# A nanobody interface on bacterial thioredoxin

Target, bacterial thioredoxin: MAKFGELISAEKPVLIDFYTDYNDTESTIGTLRNVAAALGDKAKVIKIDIKKNEMLADALRVKGNPTFMIYKNGEMKWRQTGFQDANTLIGLVQQYV

Starting nanobody, numbered sequentially along the chain: EVQLVESGGGVVQPGGSLRLSCAASGFTISSNYMYWYRQAAGIERELIASISRFGNIFYVKSVKGRFTISRDNSENTMYLQMNSLRAEDTGLYYCAKAGDNGIFIFNLNDGFGAYWGQGTLVTVSS

Here is the predicted structure of the unmutated complex.
Amino acid sequence: MAKFGELISAEKPVLIDFYTDYNDTESTIGTLRNVAAALGDKAKVIKIDIKKNEMLADALRVKGNPTFMIYKNGEMKWRQTGFQDANTLIGLVQQYV
Amino acid sequence: EVQLVESGGGVVQPGGSLRLSCAASGFTISSNYMYWYRQAAGIERELIASISRFGNIFYVKSVKGRFTISRDNSENTMYLQMNSLRAEDTGLYYCAKAGDNGIFIFNLNDGFGAYWGQGTLVTVSS
């Protein structure tokens, strides 16, 4: 919990993927890696395992996976449940670069 | 305690091959997402390949077709076979796993919840 607050307080935008290993490894892993490669040092790209972070996921009302969120300066700027392609995520994060 | 030790780096000519090893202790490689990163001088670390606990493999475009990730569960070791090496492949190569808290940062090594090795140097020069 305290470490999450530190992560989202960054001046650079933070893209977060809340995931589980069992159901979305192919669809989310490849997408997220492409996003990280495209954004480089302009943004942070983070995976959070829902099963190991149930209290956090519940507090943020994460109800499905993947669930993506964008934070900047500690404020949630965008969220969406369900698969997103890499170009869409890159474009969304770049709005806050 | 979780530890990762890379080895197998060295100096090779363009077109050459190397096989990197990532020996793990304190956890089981086959039960974890494992990653290979590299860092050229003056550049941020970049993800180059990964293998999920289910065996799903991902490569970035710049290495796909030339590099092969694999693992040996009996040795608790992950490998990166690097073929057709180019000068732009020069750099310090790291293996990594997500931290025990289930949080992993793809494009920064800030130490939050992630485990990294010390790296092994690959130099491709003629």

All structures and binding outcomes here were predicted by computation, and none was measured.

## The CDR2 loop and the CDR3 strand

The predicted affinity conferred by Y33F/R53K/G102Y trailed that of the starting design, which remained the template. In the template, binder Tyr33 lay against target Tyr19 and Asp21, binder Arg53 formed a salt bridge with that aspartate, and binder Gly102 paired its backbone with target Asp49. The mutant could not be placed reliably, so no individual swap could be blamed.

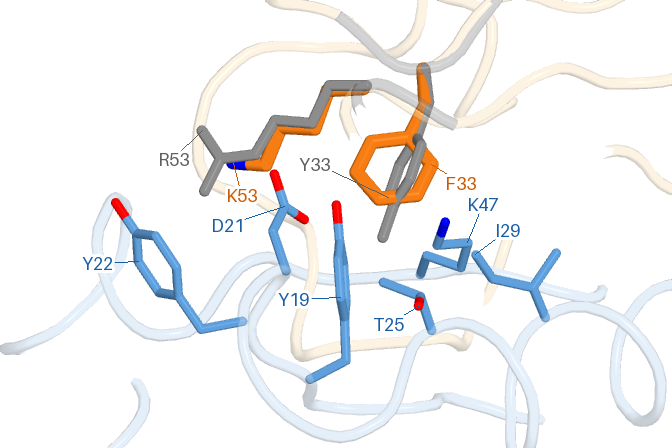
Y33F and R53K overlaid on the earlier pose near target Tyr19 and Asp21, with old side chains gray, new ones orange and target residues blue. Only one of the repeated predictions is pictured each time, with dashes for its possible hydrogen bonds; some don't hold up in repeat predictions, and the text doesn't count them.

Taken together, R53S/F104E/L108P appeared to favor predicted binding strongly. Binder Glu104 kept the backbone hydrogen bond to target Lys47 and added packing and a salt bridge with it. Binder Ser53 gave up the salt bridge to target Asp21, and binder Pro108 lost the leucine's contact with target Lys44. The pose shifted, bringing binder Phe112 against target Ile29. The new charge pair was a plausible contributor, though this mutant did not isolate it. All three swaps entered the template.

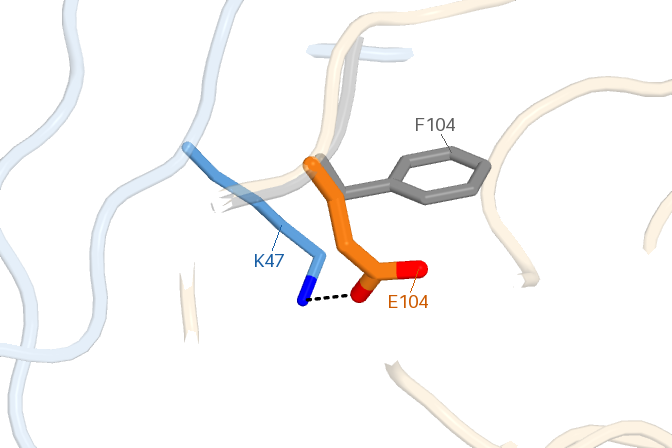
F104E beside target Lys47.

In the E104L mutant, the modelled bond with the target was far weaker than in the template. Leucine preserved the backbone hydrogen bond and packing with target Lys47 but could not form the salt bridge, and binder Tyr35 lost its hydrogen bond to the same lysine. This suggested that covering the lysine was no substitute for pairing with its charge.

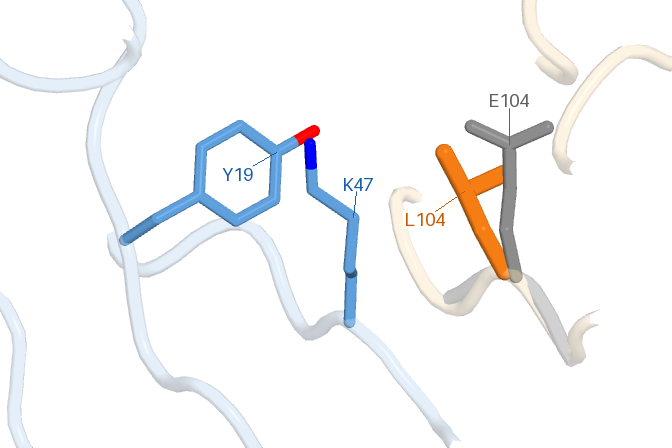
E104L with target Tyr19 and Lys47.

## Nonpolar contacts and the CDR3 backbone

The computed affinity conferred by N32E/F54I/F106I fell far below the template's. Binder Glu32, like the asparagine, only grazed target Lys52, while binder Ile54 kept contact with target Asp21 but not Tyr22. Binder Ile106 retained its backbone pairing and packing with target Val45 and exchanged target Ala36 for Leu32 and Lys47. Losing an aromatic ring may have hurt, but the swaps could not be separated.

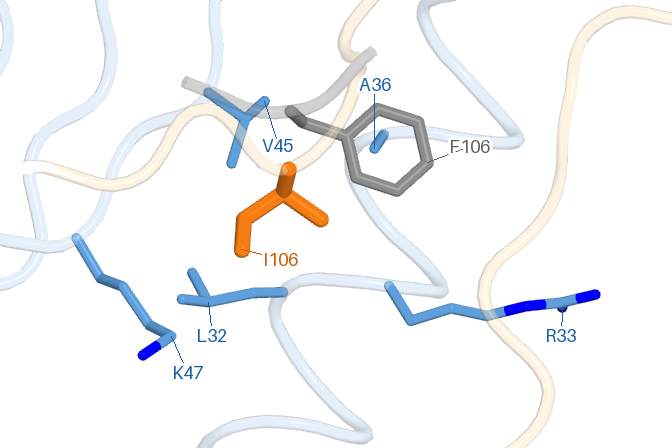
F106I among target Leu32, Ala36, Val45 and Lys47.

Taken on its own, F112P appeared to disfavor predicted binding sharply. The binder's phenylalanine had rested on target Ile29, Leu32 and Lys47, whereas proline found no lasting contact. A large ring probably suited this patch of aliphatic side chains and the lysine's hydrocarbon stem. Proline also constrains the backbone, so a change in loop shape may have added to the cost.

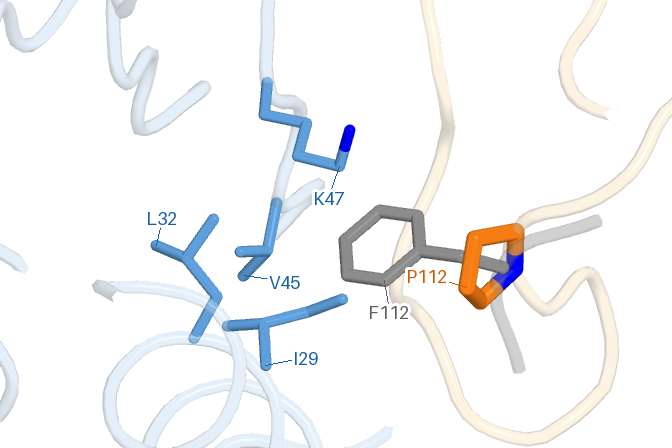
F112P facing target Ile29, Leu32, Val45 and Lys47.

In the N101Q/G102K/E104Y mutant, binding was predicted to be much weaker than in the template. The replaced binder residues had made hydrogen bonds involving the backbone with target Asn53, Asp49 and Lys47, respectively. No trustworthy pose emerged to show what became of them. Tyrosine necessarily removed the charge at binder position 104, which may explain part of the loss.

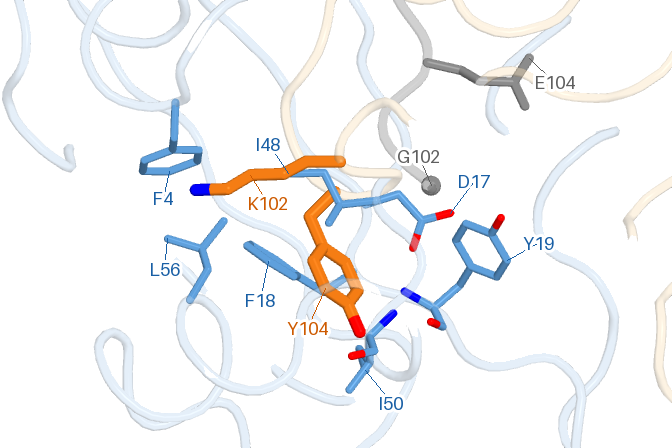
E104Y and G102K superimposed on the earlier pose, with target Asp17, Phe18, Tyr19 and Ile48.

The affinity expected from N32K/F54N/I105Y trailed the template's by a wide margin. Binder Lys32 put a positive charge near target Lys52, and binder Asn54 only brushed target Asp21 and Tyr22, where the phenylalanine had packed. Binder Tyr105 still met target Leu7 and Ile46, as the isoleucine had. The pose moved, and binder Tyr35 lost its hydrogen bond to target Lys47. Either charge repulsion or the bulkier tyrosine could have contributed.

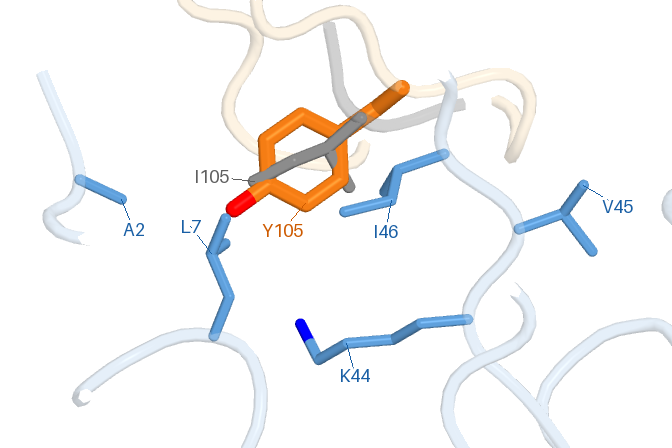
I105Y near target Leu7, Lys44 and Ile46.

As a set, S53R/E104L/F112E appeared to disfavor modelled binding heavily. Binder Arg53 reached past the serine's marginal contact to form salt bridges with target Asp21 and Asp49, though it also approached target Lys52. Binder Leu104 kept only the backbone bond to target Lys47, and binder Glu112 left the nonpolar patch that the phenylalanine had covered. In the shifted pose, the new salt bridges evidently did not offset what was lost.

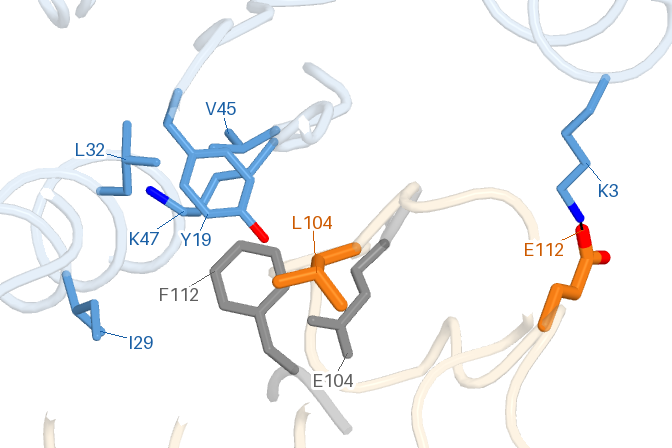
E104L and F112E with target Ile29, Leu32, Val45 and Lys47.

## Around the target's N-terminus and Asp21 loop

In the N101W mutant, the computed bond with the target was far weaker than in the template. Binder Asn101 had touched target Met1 and made a backbone hydrogen bond with target Asn53. Tryptophan lay against target Met1 and Lys3 but lost that bond. Farther along, target Lys47 lost its packing with binder Glu104 and its hydrogen bond with binder Tyr35, suggesting that the large ring unsettled the neighboring interface.

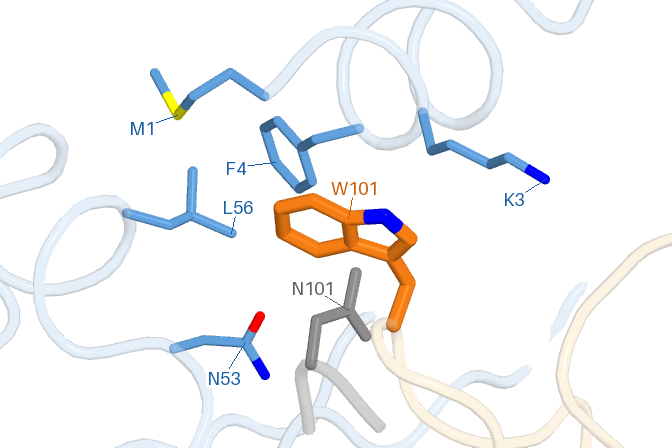
N101W near target Met1, Lys3 and Asn53, with the old binder laid onto the new pose.

The predicted affinity conferred by S53K was far below that of the template. Lysine formed a salt bridge with target Asp21, which the serine had scarcely reached. However, binder Tyr35 and Leu47 both came away from target Ile29, and the tyrosine's hydrogen bond to target Lys47 disappeared. A long cationic side chain here seemed to gain its charge pair at the expense of the binder's overall seating.

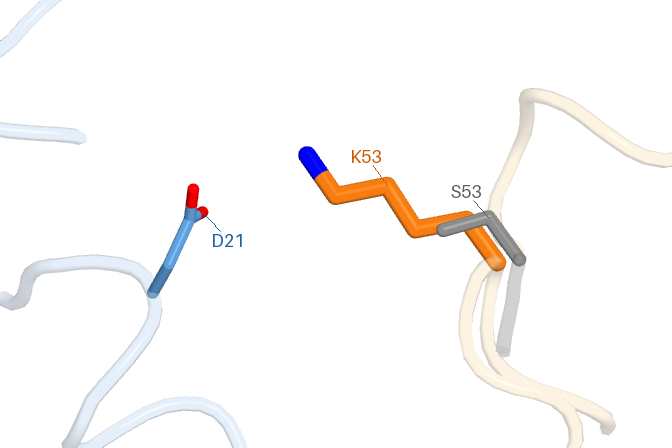
S53K beside target Asp21, with the old binder laid onto the new pose.

By itself, F54G appeared to favor predicted binding. The binder's phenylalanine had packed against target Asp21 and Tyr22, and glycine left only a glancing contact with them. Nothing was gained elsewhere, so the contacts did not explain the improvement. Glycine may have eased the CDR2 turn or relieved crowding against this polar loop. The swap was carried forward in the template.

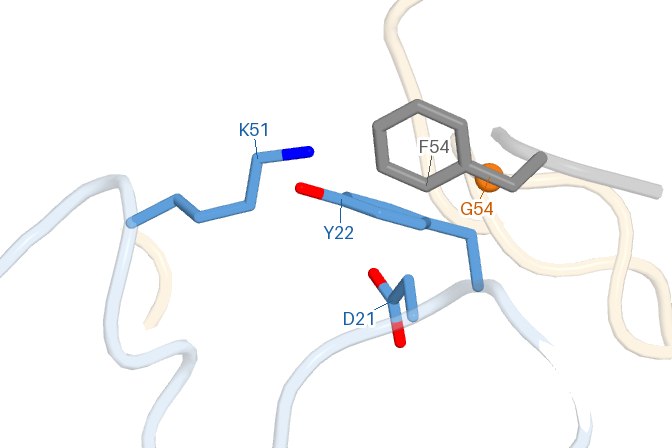
F54G with target Asp21, Tyr22 and Lys51.

## Along the target strand from Lys47 to Asp49

In the G54D/G102S/E104K mutant, binding was expected to be much weaker than in the updated template. The model gave no dependable pose. Judged from the template, binder Asp54 would have sat near target Asp21, and binder Lys104 would have faced target Lys47 in place of the salt bridge, both pairings of like charges. Binder Ser102 also added a side chain where glycine had paired with target Asp49.

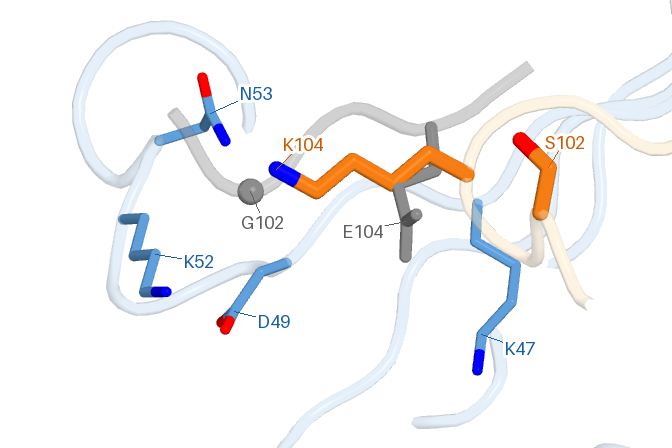
E104K and G102S with target Lys47, Asp49, Lys52 and Asn53.

The modelled affinity conferred by E104F lagged far behind the template's. Restoring the starting phenylalanine kept the backbone bond to target Lys47 but removed the salt bridge and packing, and binder Tyr35 again lost its hold on that lysine. Together with E104L, this reversion pointed to the carboxylate as the useful feature, since neither an aliphatic nor an aromatic group could replace it.

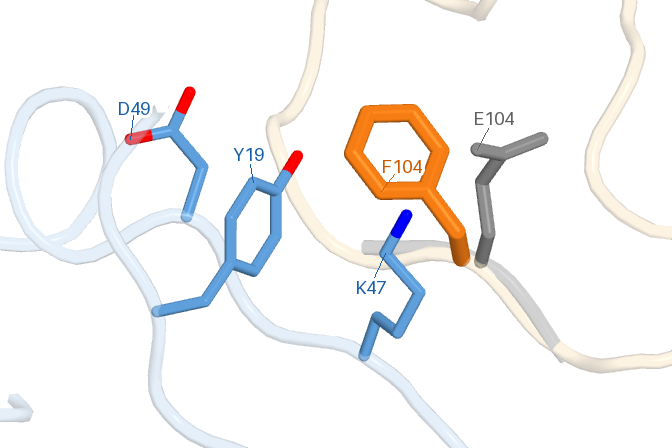
E104F beside target Tyr19, Lys47 and Asp49.

Taken on its own, I103V appeared roughly neutral for predicted binding. Valine stayed against target Ile48 while giving up the isoleucine's contact with target Asn53. That extra reach seemed dispensable as long as a branched nonpolar side chain remained. The template kept Ile103.

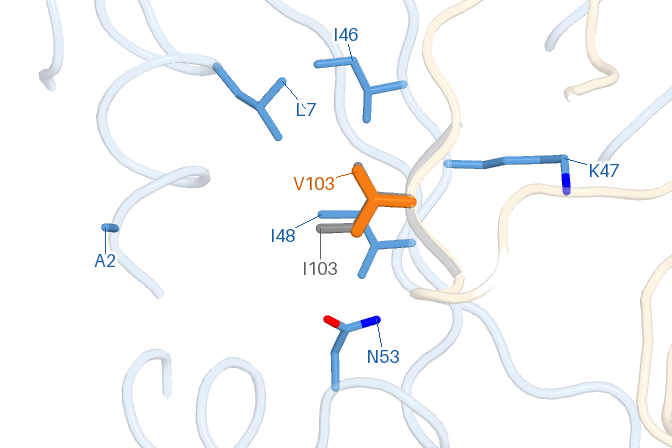
I103V near target Leu7, Ile48 and Asn53.

## Where CDR2 and CDR3 meet the target's loops

In the S53N/G102L/F112S mutant, the predicted bond with the target was far weaker than in the template. By this stage, the template's Ser53 made a hydrogen bond to target Asp21, its Gly102 still paired with target Asp49, and its Phe112 covered target Ile29, Leu32 and Lys47. The mutant had no reliable placement. Removing the ring was a reasonable suspect after F112P, as was adding bulk at the glycine.

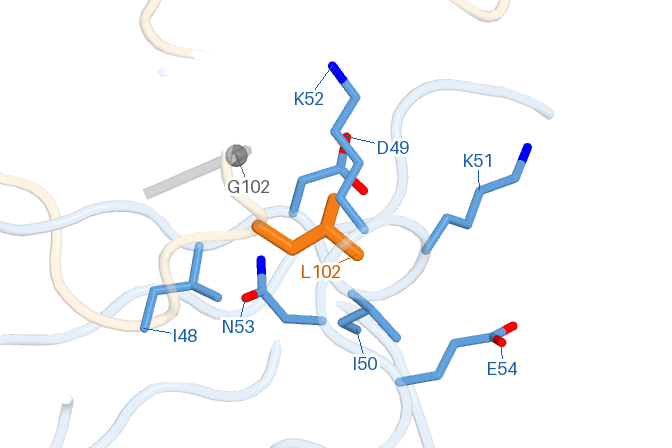
G102L overlaid on the earlier pose, near target Asp49, Lys52 and Asn53.

The computed affinity conferred by S50M/N56K/N101M fell far short of the template's. Binder Asn56 had hydrogen bonded to the backbone of target Asp21 and Thr25 while lying against target Asp21 and Tyr22. Binder Ser50 had just reached target Ile29, and binder Asn101 had bonded with target Asn53. The mutant's pose was too uncertain to read. Lysine would probably have struggled to reproduce the short amide's hydrogen bonds, but either methionine could also have interfered.

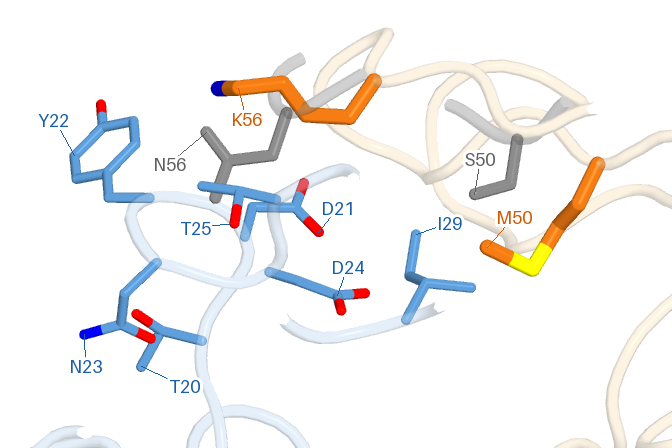
N56K and S50M with target Asp21, Tyr22, Thr25 and Ile29.

In combination, D100Y/G102Y/E104Y appeared to disfavor predicted binding severely. Binder Asp100 had made only slight contact with target Lys52, whereas binder Gly102 and Glu104 had paired with the target strand at Asp49 and Lys47. No credible pose was found. The missing carboxylate and the crowding of large rings into a short segment were both likely liabilities.

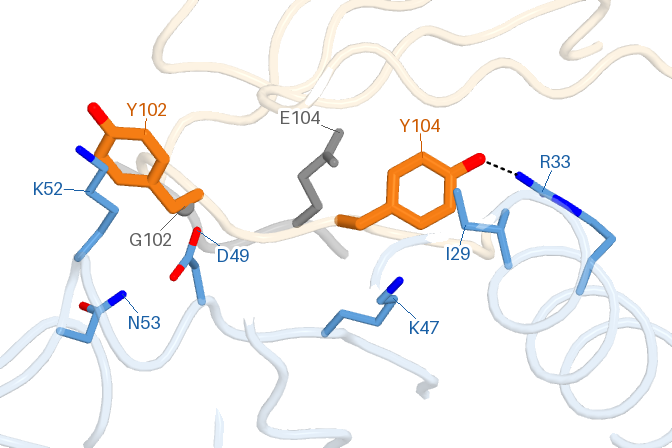
G102Y and E104Y with target Lys47, Asp49, Lys52 and Asn53.

In the I103E mutant, modelled binding was much weaker than in the template. Glutamate still met target Ile48 but no longer Asn53, just as valine had. Binder Tyr35 also lost its packing against target Ile29, as did binder Asn56 against target Asp21. Because valine had been tolerated with the same local partner, the penalty probably came from placing a charge against a nonpolar surface.

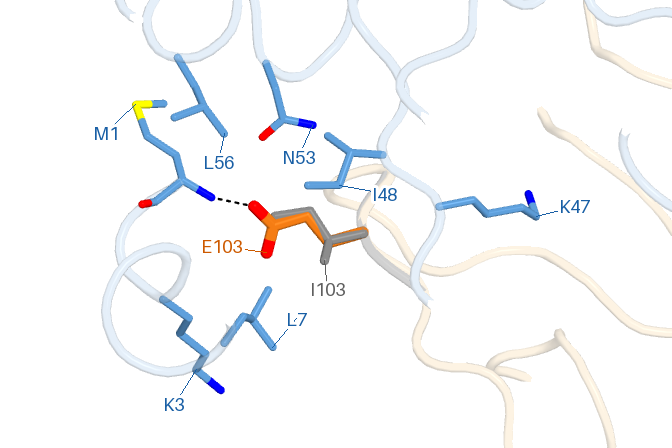
I103E among target Leu7, Ile48, Asn53 and Leu56.

## The interface as a whole

The best design carried R53S/F54G/F104E/L108P. It was predicted to bind far better than the starting nanobody, and its interface was modelled with confidence.

Final sequence: EVQLVESGGGVVQPGGSLRLSCAASGFTISSNYMYWYRQAAGIERELIASISSGGNIFYVKSVKGRFTISRDNSENTMYLQMNSLRAEDTGLYYCAKAGDNGIEIFNPNDGFGAYWGQGTLVTVSS

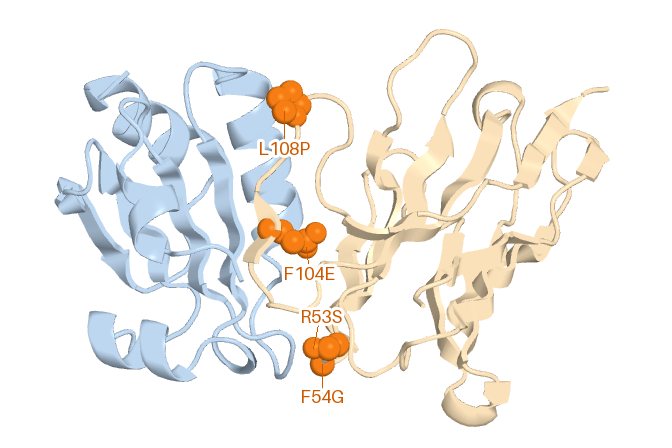
The whole final complex, with the target pale blue, the binder pale orange and side chains that differ from the start as orange spheres.

The predictions favored a binder whose CDR3 paired its backbone with the target strand, through binder positions 102, 104 and 106 opposite target Asp49, Lys47 and Val45. The clearest side-chain preference was for glutamate at binder position 104, matched to target Lys47 alongside a hydrogen bond from binder Tyr35. Single swaps in the binder also supported phenylalanine at 112 over target Ile29 and Leu32, isoleucine or valine at 103 against target Ile48, and asparagine over bulky tryptophan at 101. Binder Ile105 and Phe106 supplied further nonpolar packing, although neither was changed alone.

At the target's Asp21 loop, the predictions favored small binder residues, with serine at 53 and glycine at 54. Binder Ser52 and Asn56 hydrogen bonded to that loop's backbone, though their individual worth was not established.

The binder changes to avoid, on these predictions, were loss of the acid at 104, a negative charge at 103, loss of the ring at 112, and a long cation at 53 even when it made a salt bridge. Binder Gly102 also seemed best retained: every mutant that replaced it lacked a reliable pose, although each carried other swaps too. New local contacts were generally a poor trade when they loosened the modelled hold on target Lys47 and Ile29.